# Nanobody variants against fatty acid-binding protein 7

The target was fatty acid-binding protein 7, brain, from Mollusca.

Target sequence: MTGLDAFVGSWQEQSKEGFDEMASALGLPADKVELYKAAKTAISYGKDGDGWVINVGLVGVPGGREFKFHVGQPYDSADIDGSPMKSLVNVDNGKLVEQHTNQSLGAEMNIERWIEDGQMHVKTSCSGLSMLSKYAKV

Starting nanobody, numbered sequentially along the chain: EVQLVESGGGLVQPGGSLTLSCAASGFTISKLLMAWYRQAPGKKRELVAYIFPSGEINYMKSVKGRFTISRDNAKNSVYLQMNSLRAEDTAVYYCAAVDLKEWKTYWGQGTLVTVSS

All structures and binding outcomes here were computational estimates, and none was measured.

## CDR1 and CDR2 at the target's helix and G60–P62 loop

The first mutant, Y50K+P53A, changed two CDR2 residues: Y50, which lay against target L35 and A38, and P53, which rested on target V61 and P62. The pair was predicted to diminish binding greatly, and the starting design remained the current lead. The mutant could not be placed reliably on the target. Losing either ring may have removed nonpolar packing, but the two effects could not be separated.

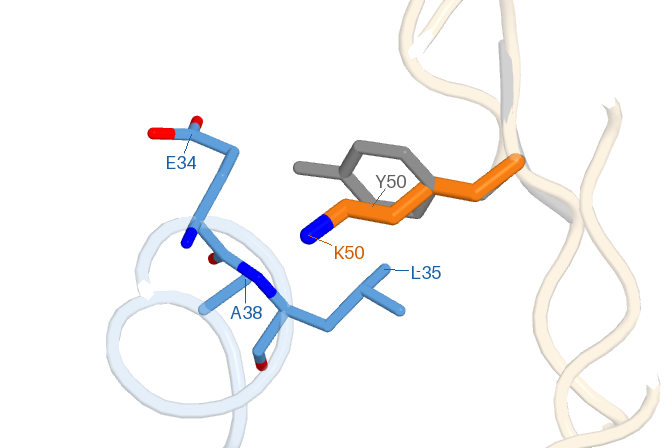
Y50K, overlaid on the earlier design's pose near target E34, L35 and A38, with the old side chain gray, the new one orange and target residues blue. Only one of the repeated predictions is pictured each time, with dashes for its possible hydrogen bonds; the description keeps to bonds found in a majority of the models.

K31F replaced a CDR1 lysine that touched target P62. Predicted binding was essentially unchanged, and the mutation was not kept. The phenylalanine also touched P62, while contacts elsewhere were both gained and lost. This position seemed to accept either a lysine's hydrocarbon stem or a ring.

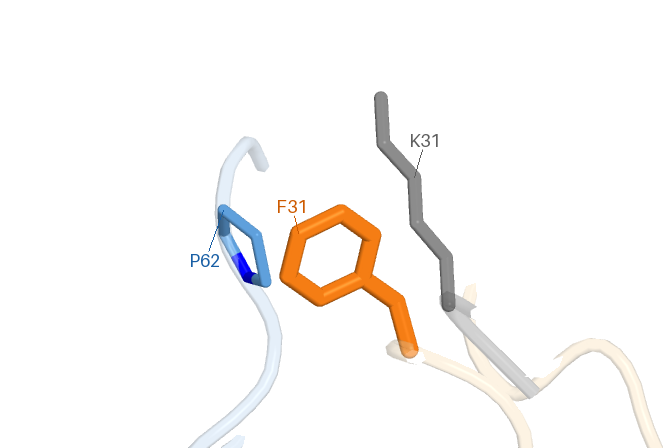
K31F beside target P62.

P53I changed only the proline that met target V61 and P62. The modelled interaction became far weaker, with no dependable placement from which to read contacts. Since isoleucine is also nonpolar, the proline probably mattered for its compact shape or its restraint on the CDR2 backbone.

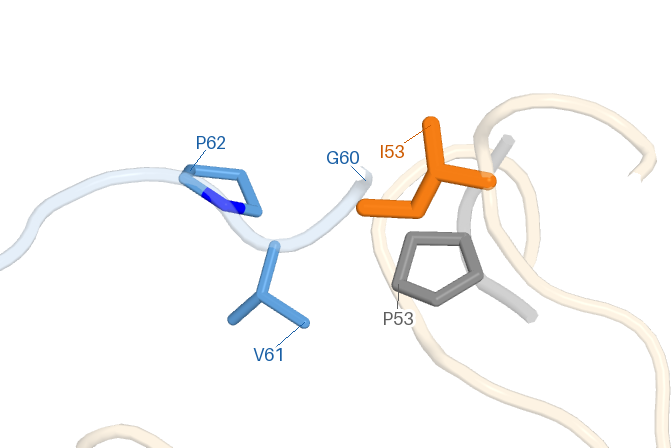
P53I with target G60, V61 and P62.

## CDR3 between target K32 and L58

L100D+T105E put acids in place of L100, which contacted target Y36 and L58, and T105, which grazed target K32. This was expected to hurt, and the binding arrangement became uncertain. Pressing a carboxylate into hydrophobic surroundings at position 100 was a plausible cause, although neither mutation was tested alone.

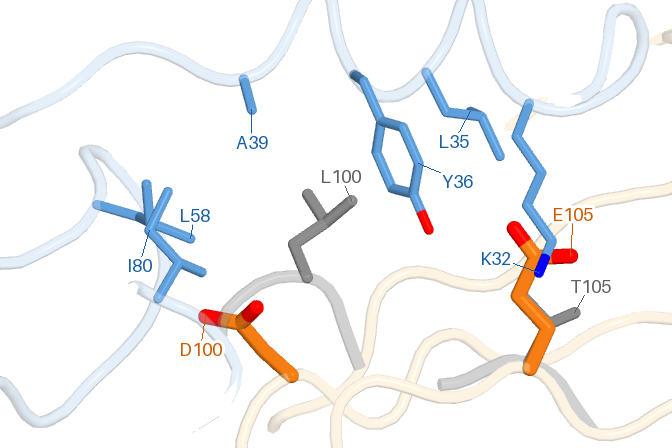
L100D+T105E, overlaid on the earlier design's pose with target K32, L35, Y36, A39, L58 and I80.

E102T+T105D altered two marginal contacts, those of E102 with target I80 and D81 and of T105 with target K32. The modelled interaction grew much stronger, making this mutant the current lead. D105 formed a salt bridge with target K32, while T102 only brushed target D81. Elsewhere, binder F52 reached target A39, binder L100 exchanged target Y36 for V61, and binder K101 gained a backbone hydrogen bond with target R65. The salt bridge probably contributed, but so might removing an acid near target D81.

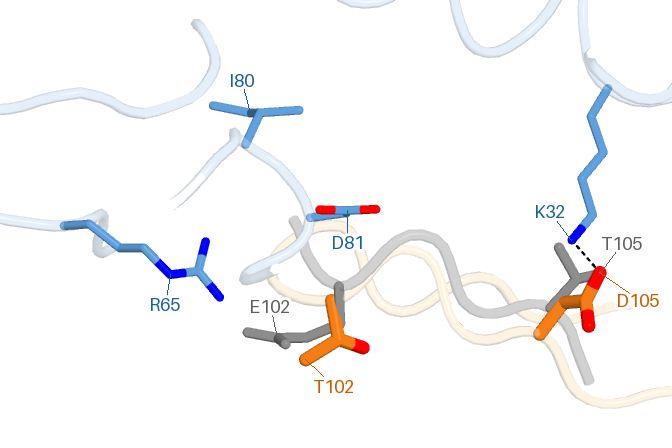
E102T+T105D with target K32, R65, I80 and D81.

L100F+W103I reshaped the hydrophobic part of CDR3. L100 sat against target L58 and V61, and W103 spanned target L35, Y36, A39, I80 and D81. Predicted binding fell sharply, and no trustworthy complex emerged. Isoleucine could hardly cover the same surface as tryptophan, and phenylalanine may have crowded its site, so either could have been responsible.

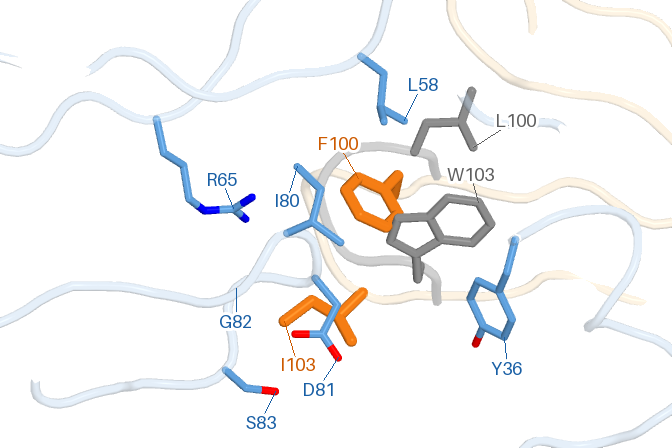
L100F+W103I, overlaid on the earlier design's pose with target Y36, L58, R65, I80, D81, G82 and S83.

## CDR2 from target G60 to E34

S54N enlarged a serine that lay against target G60. It was predicted to boost binding and joined the current lead. The asparagine touched the same glycine, so the contacts did not explain the gain.

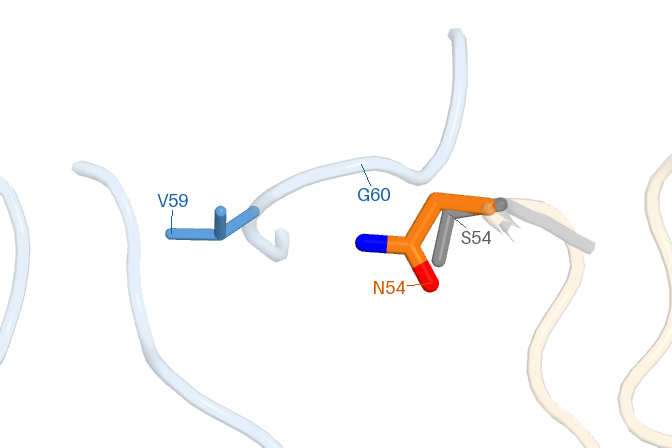
S54N beside target V59 and G60.

F52L+N54K replaced that asparagine, still on target G60, along with the phenylalanine covering target A38 and A39. The combination was expected to hurt badly, and its position on the target was unresolved. Leucine may have covered the alanines less well than a flat ring, or a long, charged lysine may have fitted poorly beside the glycine.

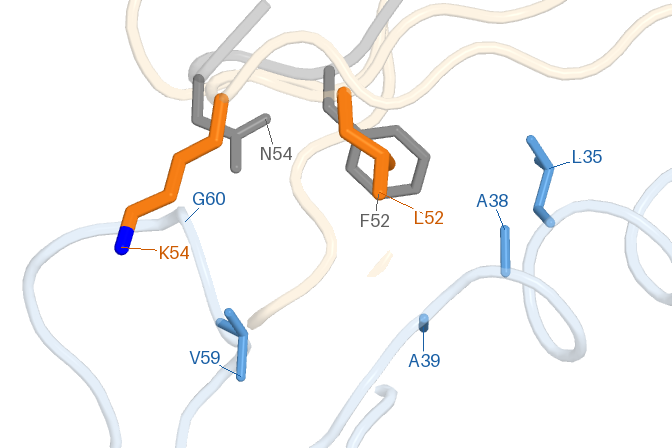
F52L+N54K with target L35, A38, A39, V59 and G60.

Next came L32Y+Y50F. Binder L32 had no consistent target contact, whereas Y50 lay across target E34, L35 and A38 and hydrogen-bonded to E34. The modelled interaction strengthened, and both mutations entered the current lead. F50 retained all three packing partners without the hydrogen bond, binder Y32 still had no regular partner, and binder L47 gained contact with target D31. The hydroxyl at position 50 thus appeared dispensable, though an indirect benefit from Y32 could not be excluded.

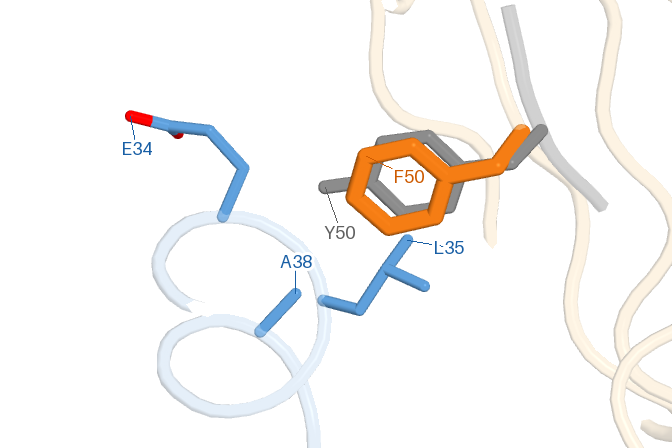
Y50F against target E34, L35 and A38.

## CDR1 at target L35 and the CDR3 contacts

L33I+D105E made conservative changes to the leucine on target L35 and the aspartate paired with target K32. Together they were predicted to diminish binding. I33 scarcely reached L35, and E105 kept the salt bridge but came close to the negative charge of target D31. Among other shifts, binder W103 lost target L35 and A39. Looser packing, charge repulsion or both were likely causes.

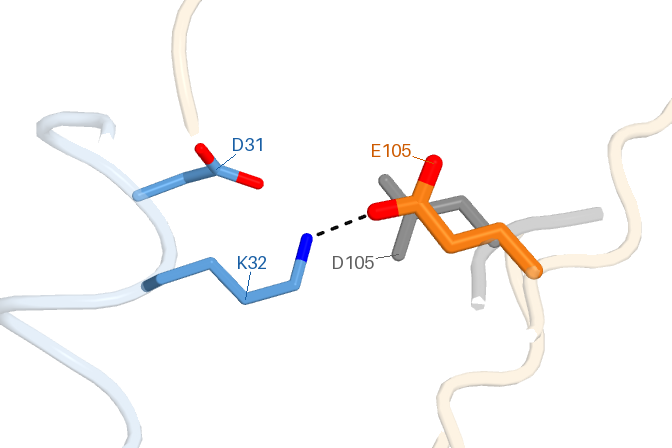
D105E near target D31 and K32.

L100T put a smaller, more polar residue where leucine met target L58 and V61. The modelled interaction weakened. Threonine kept L58 but lost V61, and a new contact between binder W103 and target L58 evidently did not compensate. The site seemed to need leucine's nonpolar reach.

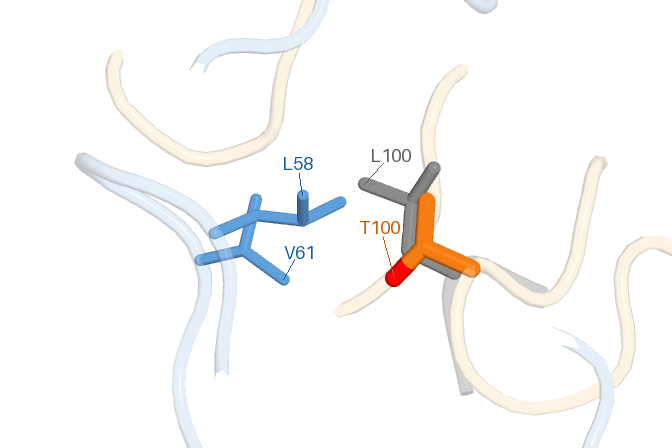
L100T with target L58 and V61.

L33Y introduced an aromatic ring where binder L33 touched target L35. A large loss of binding was predicted, although the tyrosine still contacted L35. The framework contacts with target D31 also changed: binder Y37 moved its hydrogen bond to that residue's backbone, binder R45 formed a salt bridge with it, and binder L47 lost contact. The bulkier ring may have nudged the nanobody out of its close fit against the helix.

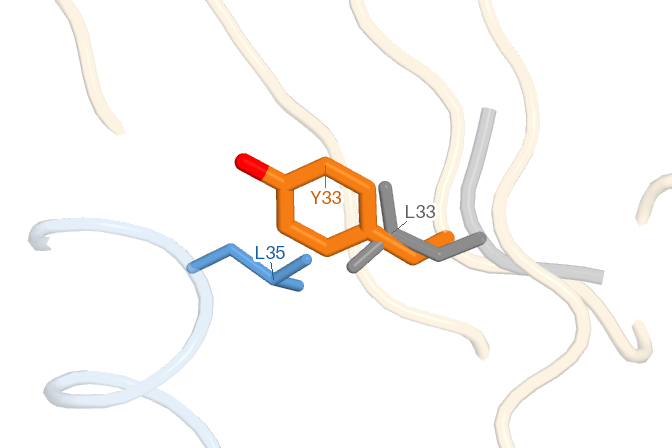
L33Y beside target L35.

K101I replaced a lysine that hydrogen-bonded to the backbone of target G64 and made a backbone hydrogen bond with target R65. This was expected to hurt. Isoleucine preserved the R65 bond and rested on target G63, but the G64 bond vanished, and the same framework shift appeared around target D31. The exposed target backbone probably favored a side chain able to donate a hydrogen bond.

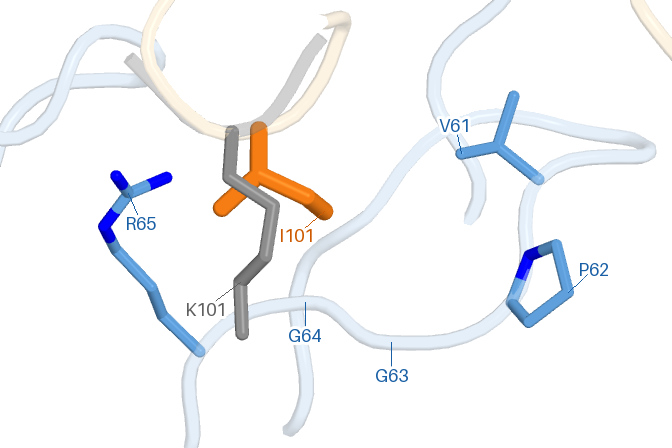
K101I along target V61, P62, G63, G64 and R65.

## CDR2 over target A38

F52D exchanged the ring on target A38 and A39 for a short acid. The modelled interaction became much weaker. D52 made no lasting target contact, binder F50 lost target E34, and the framework shift recurred. The alanines offered a carboxylate no charged partner, so the loss of nonpolar cover was the likely reason.

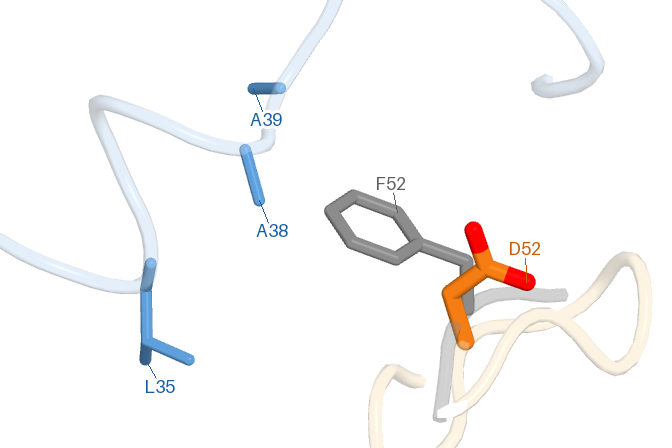
F52D with target L35, A38 and A39.

F50Y+N58D restored the hydroxyl to the ring on target E34, L35 and A38, and changed binder N58, which only skimmed target A38. The mutant was predicted to diminish binding and was not adopted. Y50 kept L35 and A38 but lost E34, binder D58 had no stable contact, and binder L47 lost target D31 and E34. This fitted a preference for phenylalanine at position 50, but the added acid could also have caused the decline.

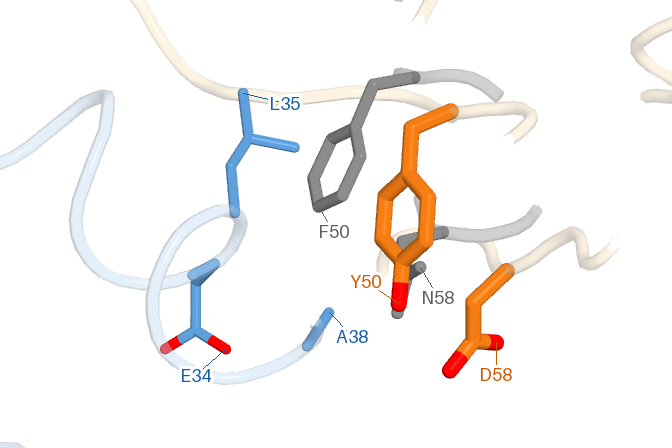
F50Y+N58D with target E34, L35 and A38.

## The whole interface

The best design carried L32Y+Y50F+S54N+E102T+T105D. It was predicted to bind far better than the starting nanobody, and its interface was modelled with confidence.

Final sequence: EVQLVESGGGLVQPGGSLTLSCAASGFTISKYLMAWYRQAPGKKRELVAFIFPNGEINYMKSVKGRFTISRDNAKNSVYLQMNSLRAEDTAVYYCAAVDLKTWKDYWGQGTLVTVSS

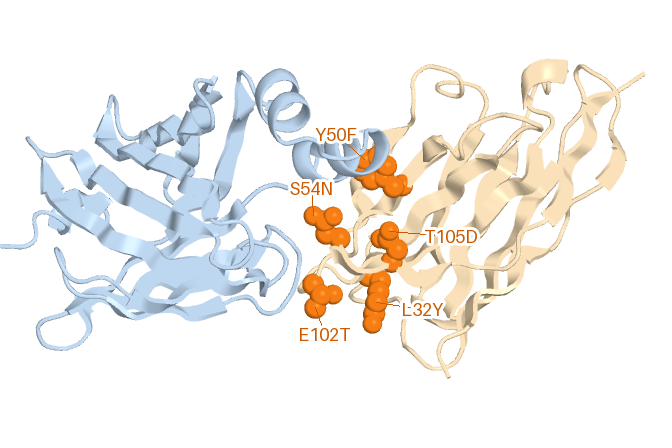
The final complex, with the target pale blue, the binder pale orange and the side chains that differ from the start as orange spheres.

The predictions favored closely fitted nonpolar side chains over the target's E34–A39 stretch: leucine at binder position 33, phenylalanines at 50 and 52, and tryptophan at 103, supported by framework Y37, L47 and M60 around target D31, E34 and L35. Along target L58–R65, they favored proline at 53, asparagine at 54, leucine at 100 and a hydrogen-bonding lysine at 101. Aspartate at 105 supplied a short acid opposite target K32. Single mutations supported the choices at 33, 52, 53, 54, 100 and 101, whereas those at 50, 103 and 105 rested on paired changes.

The predictions argued against a bulky ring at binder position 33, an acid at 52, replacing P53, a small polar residue at 100 and a purely nonpolar one at 101. More tentatively, they favored keeping binder acids clear of target D31 and D81 while preserving the salt bridge to K32.